Researcher: The target is diacetyl reductase [(S)-acetoin forming].

Target sequence: MARLEGKVAVITGGAGGMGKVHAKLFVDEGAKVVIADLGASDGKKTADELGDQAVFIELDVTDESNWTKLIEETENKFGPINILVNNAGIVVSKSIEDTSLEDFRKTSMINQDGVFLGMKHVLSSMKKADNGSIVNISSISGMVGSANTSAYIASKFAVRGLTKAAAVEFAPHGIRVNSVHPGTIRTPMTEQEDVREMVKELEQKIPLKRMAEPQEISNLVLYLASDESSYSTGTEFVADGGLIQQM

Starting minibinder sequence: QAEVVRKAFRAARNFNENAPEGKGFSGVYEQLRKAYEEYLEADGDEESAERFREAALEFLFQVATAQ

Predicted structure:
């Protein structure tokens, strides 16, 4: 049975990477999907590949007027919004010593402020839809620390806090808000023969002894977006093969 | 082994050169590039090979988690 039948979903960062995987799964499960991404992205191509159930709408997640326009266009095209997946994000991989304040601020603007603005601007539409689920994509970097990613870690921890605040505040409207914390995910880069031995070494550090397939993370996002998770709000959903649960 | 080091660096370089603007892996790639240059300058000694391996693992880890 289609698990998102009759639902309208917005996915930020939906043009590529995991956002595209989520969008395809949501369409396959009966949703109407807005691929929200930058104008320079592959968003139009991604939406076209998914057919009539998807549309691309340009969005810079840090721009409030972009959010206002996206909400209006989505409602005109598909109706009130049921699901928001806050997936857009960036990473800066530098030591604290080498991270400029500008890099730090840019990371927080996209990963933190973008999530906040999404929740702020989707609220009125979700009230109209009489059903709402917000899925905020964080990371295991929102649960534990590691070197050379302090701006990213700070932003992903902030997403946890925003999730809890919005969950409590939005609950009277029947809107649930949860965060997803992926570990390592197989990518075209990590599947290359030239890095196979090093990837195997990384995988030995994971209790399940492998990286996740993209679909496995998207299945969790789908569960949280769907009514099947109707009693879950305000909490963290880790999918990392056990990586951060060990010493 | 020298072949493992060269292959890993080539894969990371190709990935970095084709990455979309604004992905932010350039910092960890630069650390890897410097470790590779040190490895070559040290004629592939054990200590420099280990530093390269650590940098390559860090690069791969960040690419795999920042999806």
């Amino acid at each position: 049975m289609a698990r998102l039948e009759g639902k309208v979903a917005v996915i930020t960062g939906g043009a590529g990477g995991m956002g595209k995987v989520h969008a395809k799964l949501f369409v396959d499960e009966g949703a109407k999907v807005v691929i929200a991404d930058l104008g320079a992205s592959d968003g139009k191509k991604t939406a076209d590949e998914l057919g009539d159930q998807a549309v691309f709408i340009e969005l810079d997640v840090t721009d409030e007027s972009n959010w206002t326009k996206l909400i209006e266009e989505t409602e005109n095209k598909f109706g009130p919004i049921n699901i928001l997946v806050n997936n857009a994000g960036i990473v800066v991989s530098k030591s604290i010593e080498d991270t400029s304040l500008e890099d730090f601020r840019k990371t927080s603007m996209i990963n933190q402020d973008g999530v906040f603005l999404g929740m702020k601007h989707v609220l009125s539409s979700m009230k109209k839809a009489d059903n709402g689920s917000i899925v905020n994509i964080s990371s295991i970097s929102g649960m534990v620390g590691s070197a050379n990613t302090s701006a990213y870690i700070a932003s992903k921890f902030a997403v946890r806090g925003l999730t809890k605040a919005a969950a409590v505040e939005f609950a009277p409207h029947g809107i649930r808000v949860n965060s997803v914390h992926p570990g390592t995910i197989r990518t075209p880069m990590t599947e290359q023969e030239d890095v196979r031995e090093m990837v195997k070494e990384l995988e030995q550090k994971i209790p399940l002894k492998r990286m996740a397939e993209p679909q496995e993370i998207s299945n969790l996002v789908l569960y949280l977006a769907s009514d099947e998770s109707s009693y879950s709000t305000g909490t963290e959903f880790v999918a990392d093969g056990g990586l951060i649960q060990q010493m | 082994q020298a072949e493992v080091v060269r292959k890993a660096f080539r894969a990371a370089r190709n990935f970095n050169e084709n990455a979309p603007e604004g992905k932010g892996f350039s910092g960890v790639y630069e650390q890897l590039r410097k470790a590779y240059e040190e490895y070559l300058e040290a004629d592939g000694d054990e200590e420099s090979a280990e530093r390269f391996r650590e940098a390559a693992l860090e690069f791969l880890f960040q690419v795999a988690t920042a999806q």

Modeller: Every structure and effect discussed here comes from computational prediction rather than measurement.

Researcher: The first candidate combines V28R, R53H, Q62L and Q67H in the binder. How does it fare?

Modeller: The set is predicted to be tolerated, with no real gain, so the starting design stays. Arg28 hydrogen-bonds to target Ser93 but lacks valine's backbone pairing, and Leu62 loses glutamine's hydrogen bond to that serine. His53 trades a salt bridge with target Glu201 for a hydrogen bond, while His67 stays against target Ile185 and swaps Thr187 for Met18 and Pro182. Gains and losses may cancel.

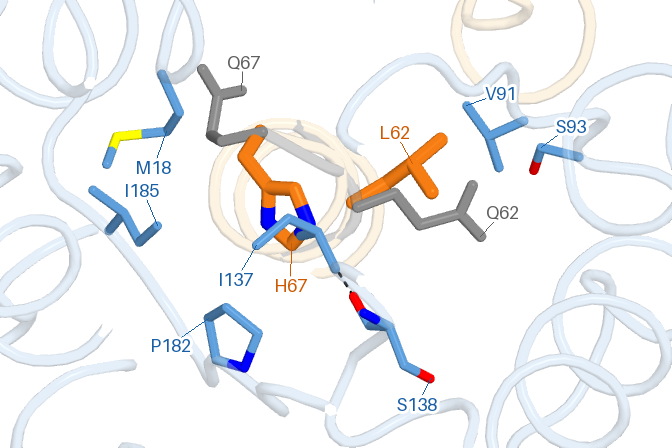
Q67H and Q62L with target Met18, Ser93, Pro182 and Ile185, showing old side chains in gray, new ones in orange and target residues in blue. Throughout, dashed lines are the polar contacts of just the one model drawn; the discussion ignores those that don't recur across predictions.

Researcher: What about L57M, in the binder's third helix?

Modeller: It is computed to be neutral and is not kept. Leucine lies against target Met198, Glu201 and Leu202, and methionine retains the latter two. A flexible hydrophobic side chain of similar size seems an adequate substitute.

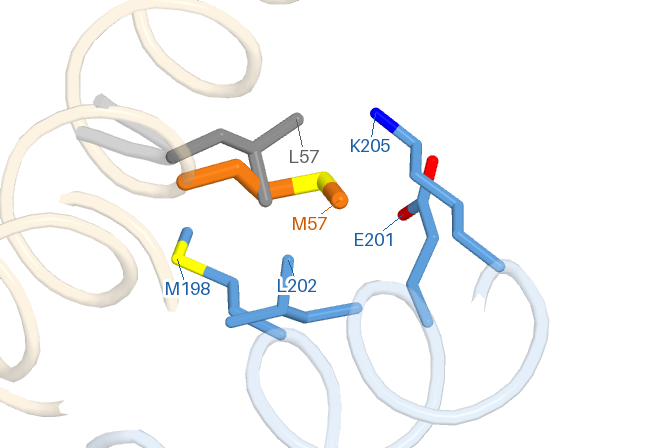
L57M with target Met198, Glu201, Leu202 and Lys205.

Researcher: And L60P, a turn further along?

Modeller: That is predicted to be damaging, so leucine stays. Leu60 sits in a hydrophobic patch formed by target Met189, Val195 and Met198, whereas proline meets only Leu202. Binder Phe52 and Ala56 also lose target Met198, although new contacts appear elsewhere. Proline cannot donate a backbone hydrogen bond, so it probably distorts the helix as well as vacating the patch.

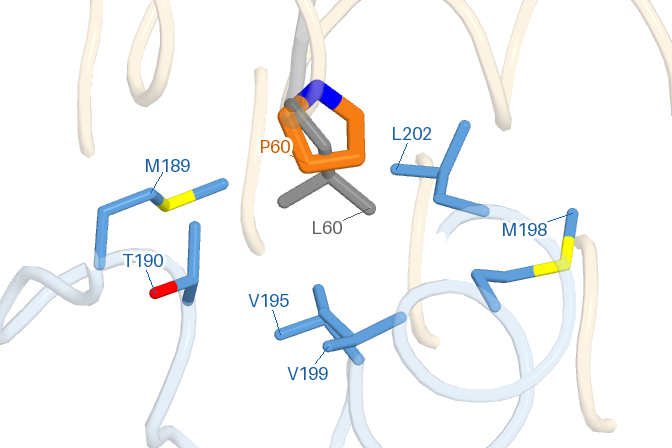
L60P with target Met189, Val195, Met198 and Leu202.

Researcher: What does F15V do in the first helix?

Modeller: It is expected to help, and this becomes the best design so far. Both side chains touch target Met189, but elsewhere binder Gly22 and Gly27 gain backbone hydrogen bonds to target Val91 and Ser93, respectively, while some contacts from other binder phenylalanines disappear. Perhaps the smaller residue lets the binder settle against that target loop.

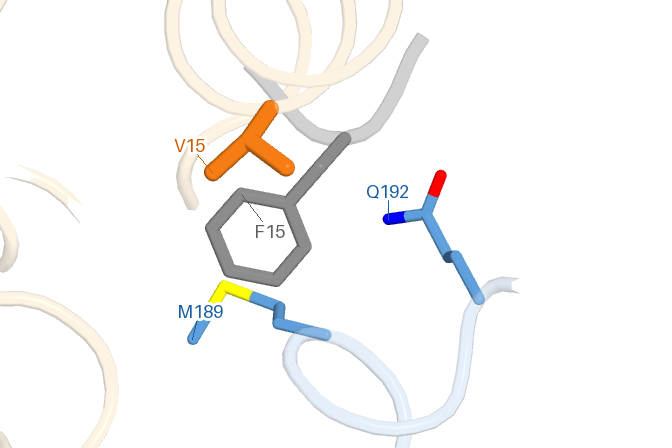
F15V with target Met189 and Gln192.

Researcher: With Val15 in place, how does G24D fare in the binder's loop?

Modeller: The mutation is computed to be favorable and is carried forward. Aspartate preserves glycine's backbone hydrogen bonds to target Val91 and Ser93, adding contact with Val92 and a salt bridge to Lys94. Binder Glu58 also gains a hydrogen bond to target Asn148. These additions apparently outweigh any repulsion from the target's nearby Asp103.

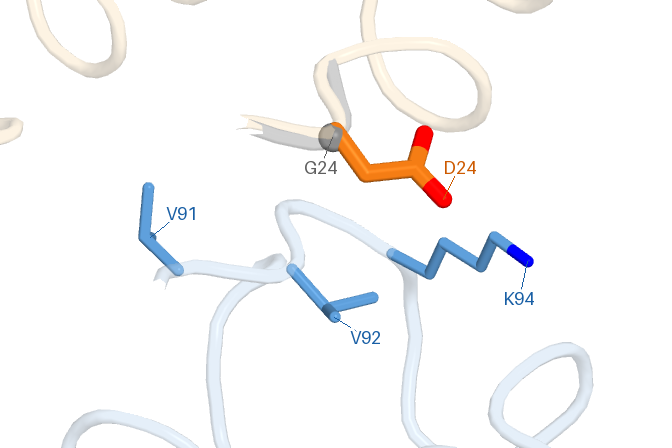
G24D with target Val91, Val92 and Lys94.

Researcher: What happens with E38D, in the second helix?

Modeller: No real change is predicted, and Glu38 stays. Neither residue makes a lasting contact with the target, and the shorter side chain carries the same charge.

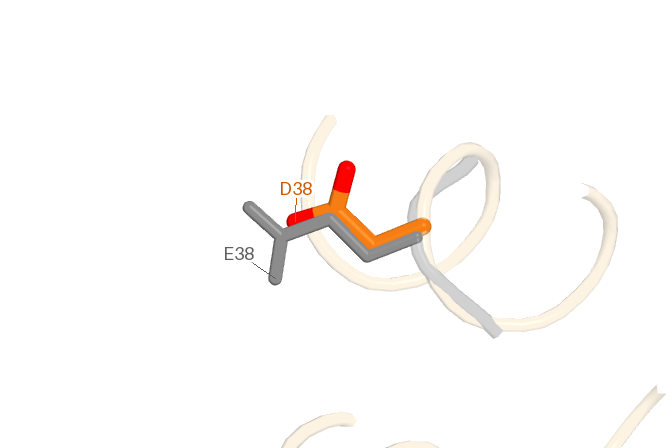
E38D, with no target residue near enough to be drawn.

Researcher: And Q67N, at the binder's C-terminus?

Modeller: It is expected neither to help nor to hurt, so it is set aside. Both amides rest against target Ile185, suggesting that this contact does not need glutamine's extra length.

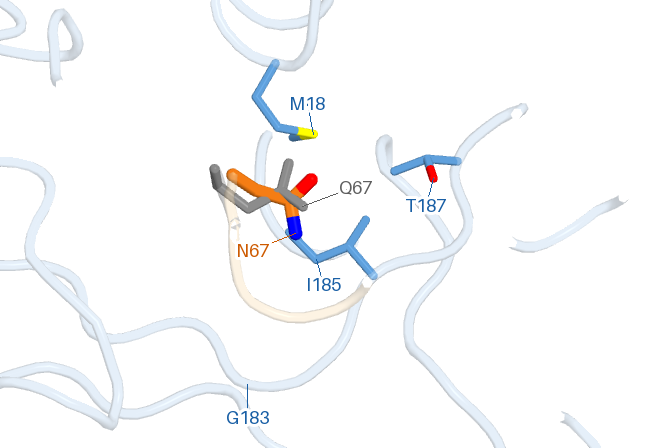
Q67N with target Met18, Gly183, Ile185 and Thr187.

Researcher: Back in the binder's loop, what does D24S do?

Modeller: Serine is computed to be unfavorable, and Asp24 remains. The backbone bonds to target Val91 and Ser93 survive, as does the contact with Val92, but the salt bridge to Lys94 goes. Since the like-charge pairing with target Asp103 goes too, the attraction to lysine appears to matter more than that repulsion.

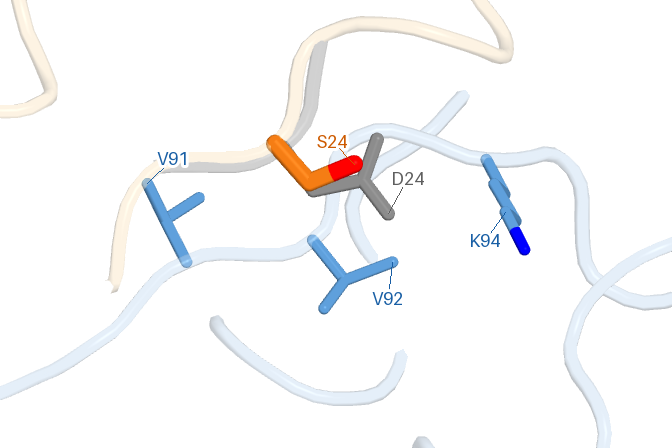
D24S with target Val91, Val92 and Lys94.

Researcher: How about V28I, in the second helix?

Modeller: It is predicted to be tolerated without benefit, so valine stays. Isoleucine keeps the backbone bond and packing with target Ser93 but loses Asn148, while binder Gln62 picks up target Thr149. The extra carbon seems to add little to a contact made partly through the backbone.

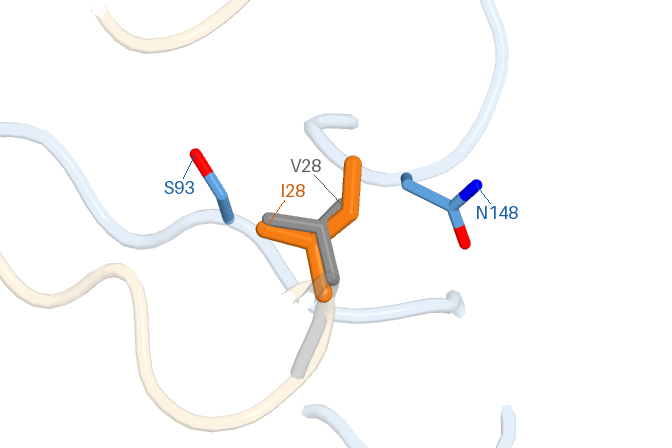
V28I with target Ser93 and Asn148.

Researcher: The next candidate carries G22R, D24Q, S26M and L57K. What is the outcome?

Modeller: Together they are expected to hurt badly, and none is kept. Gln24 loses target Val92 and the salt bridge to Lys94. Arg22 keeps its backbone bond and adds a salt bridge to target Asp37 plus contacts with Leu38 and Ile90, while position 26 only grazes the target either way. Lys57 retains leucine's partners and pairs with target Glu201, but brings a charge beside hydrophobic Met198 and Leu202. Given D24S, losing aspartate probably contributes, though the blame cannot be divided. New salt bridges do not rescue this candidate.

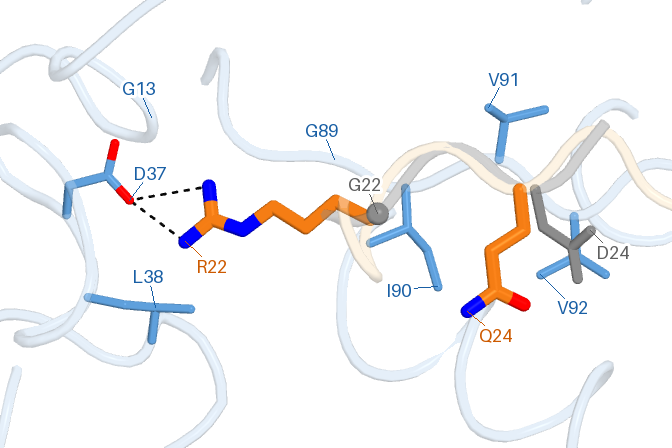
D24Q and G22R with target Asp37, Leu38, Ile90, Val91 and Val92.

Researcher: What about Q31D, in the second helix?

Modeller: Its computed effect is negligible, and Gln31 is retained. Glutamine hydrogen-bonds to target Asn148, which the shorter aspartate hardly reaches. That particular bond therefore looks dispensable.

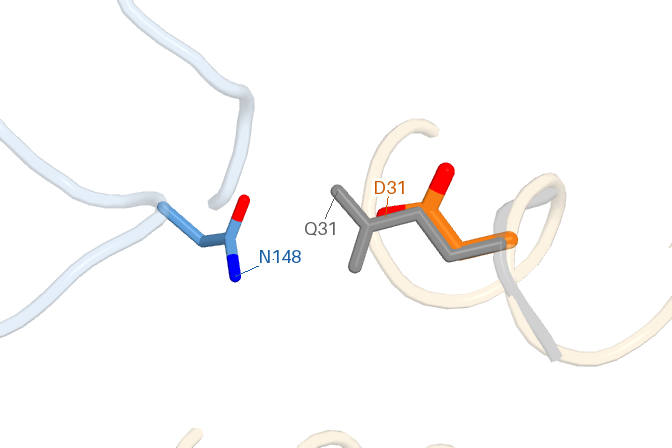
Q31D with target Asn148.

Researcher: How do A11G, V15I, K34R and E46P fare together?

Modeller: The combination is predicted to be advantageous and becomes the best design so far. In the first helix, Gly11 gives up alanine's packing against target Asp194 and only brushes that region, while Ile15 keeps target Met189. Positions 34 and 46, in the second and third helices, have no stable target contact before or after. Elsewhere, binder Ala8 gains a backbone hydrogen bond to target Asp194, Asn14 bonds to target Gln192, and Phe61 regains target Ile140. The first helix may sit more snugly, but no single mutation can take the credit.

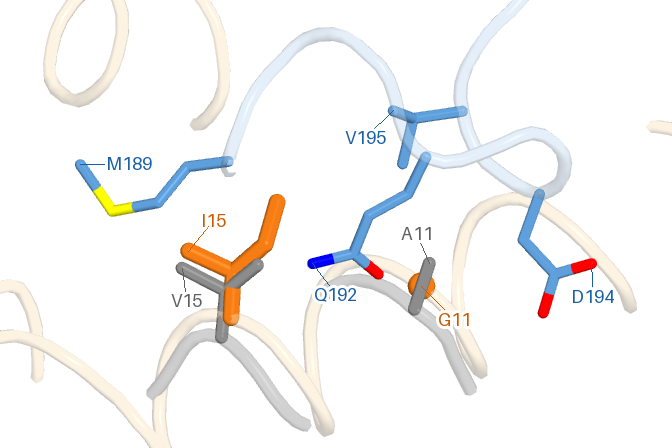
V15I and A11G with target Met189, Gln192, Asp194 and Val195.

Researcher: On that background, what comes of N14E, F25S, R53Y and L57W?

Modeller: This set is computed to be unfavorable and is dropped. Glu14 loses the hydrogen bond to target Gln192, and Ser25 gives up phenylalanine's hydrophobic contact with target Met189. Tyr53 meets target Met198 instead of forming a salt bridge with Glu201, while bulky Trp57 keeps target Leu202 but exchanges Met198 and Glu201 for Lys205. Any of these losses could contribute.

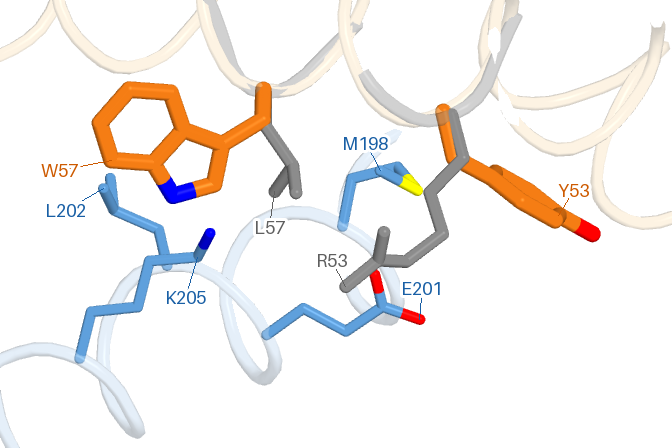
L57W and R53Y with target Met198, Glu201, Leu202 and Lys205.

Researcher: What does F61Y do in the third helix?

Modeller: Tyrosine is predicted to be tolerated but no better, so Phe61 stays. Both rings nestle against target Ile140, Thr184 and Leu202, and the added hydroxyl finds no evident hydrogen-bond partner.

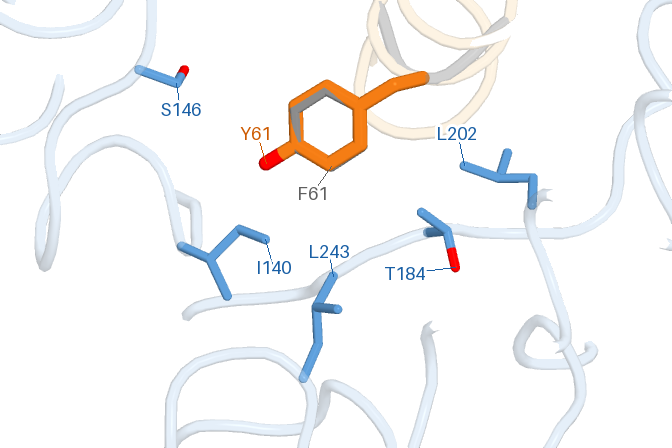
F61Y with target Ile140, Ser146, Thr184, Leu202 and Leu243.

Researcher: And K7Y, in the first helix?

Modeller: It is expected to make little difference and is not adopted. Either side chain leans on target Asp194, so a positive charge seems unnecessary here. Binder Gln67 gains a hydrogen bond to the backbone of target Gly183, without a clear benefit.

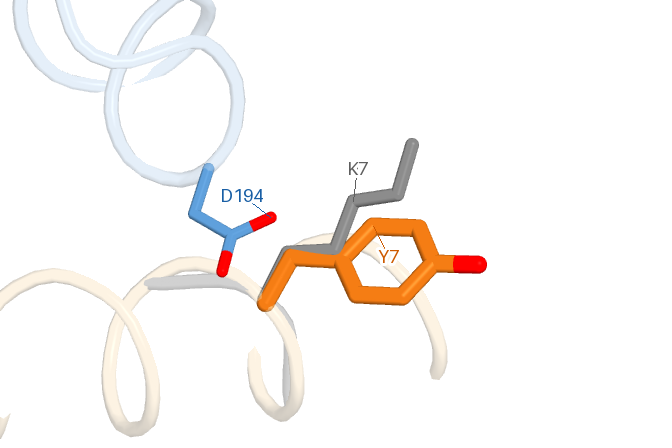
K7Y with target Asp194.

Researcher: How about A64S, near the end of the third helix?

Modeller: The prediction is essentially unchanged, and alanine remains. Serine keeps the contact with target Thr184 and the backbone hydrogen bond to Ile185, though binder Phe61 loses target Ile140. Either small residue appears to fit.

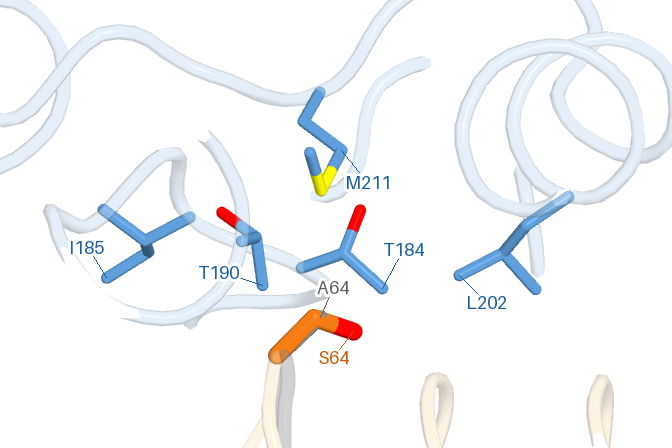
A64S with target Thr184, Ile185 and Met211.

Researcher: What does Q62R do in the same helix?

Modeller: It is computed to be neutral, so Gln62 stays. Glutamine hydrogen-bonds to target Ser93 and the backbone of Ala147; arginine bonds to Ser146 instead, still lying against Ser93 and Thr149. Binder Phe61 shifts from target Ile140 to Leu243, and binder Ala8 loses its backbone bond. This polar site seems to accept alternative hydrogen-bond arrangements.

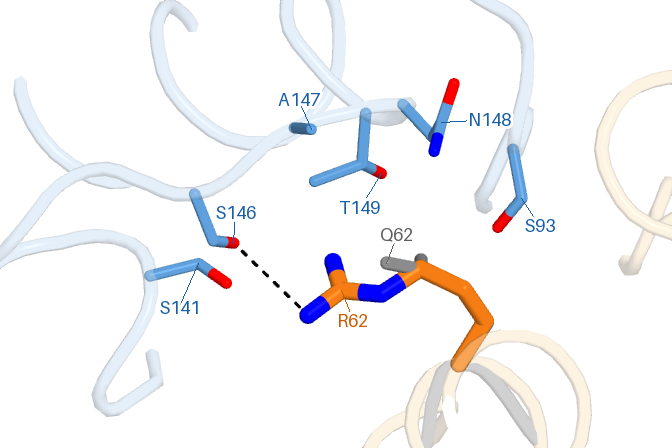
Q62R with target Ser93, Ser146, Ala147 and Thr149.

Researcher: Which design is best overall?

Modeller: The one carrying A11G, F15I, G24D, K34R and E46P relative to the start, with position 15 reached by way of valine. It is predicted to be far better than the starting design, and its interface is modelled with confidence.

Final sequence: QAEVVRKAFRGARNINENAPEGKDFSGVYEQLRRAYEEYLEADGDPESAERFREAALEFLFQVATAQ

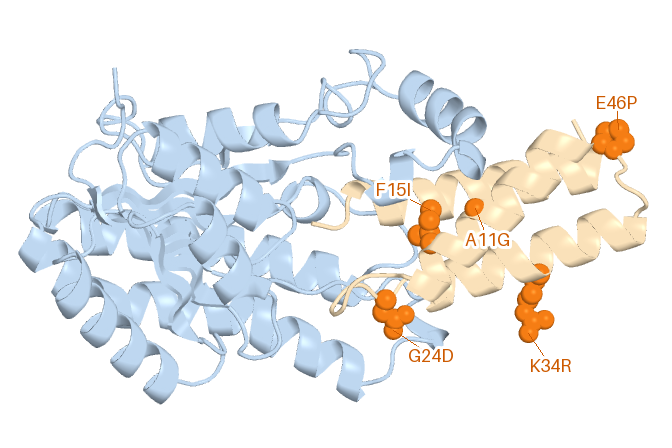
The whole final complex, with the target in pale blue, the binder in pale orange and side chains that differ from the start as orange spheres.

Researcher: So what does this target want from a binder?

Modeller: The predictions favor a binder whose positions 22, 24, 27 and 28 pair backbone to backbone with the target loop carrying Val91 and Ser93. The clearest side-chain preference there is aspartate at 24, within reach of target Lys94.

They also favor hydrophobic cover for target Met189, Val195, Met198 and Leu202, supplied by binder Ile15, Phe25, Leu57, Leu60 and Phe61. At 15, valine does better than phenylalanine, and isoleucine features in the best combination. Leucine or methionine suits 57, phenylalanine or tyrosine suits 61, and alanine or serine suits 64, where the backbone bonds to target Ile185. Binder positions 7, 31, 62 and 67 each accept a substitution without gain.

The predictions argue against proline at 60 and against removing the negative charge at 24. Lysine or tryptophan at 57, and giving up the contacts of binder Asn14, Phe25 and Arg53 together, also deserve caution, although that evidence comes only from combined mutations.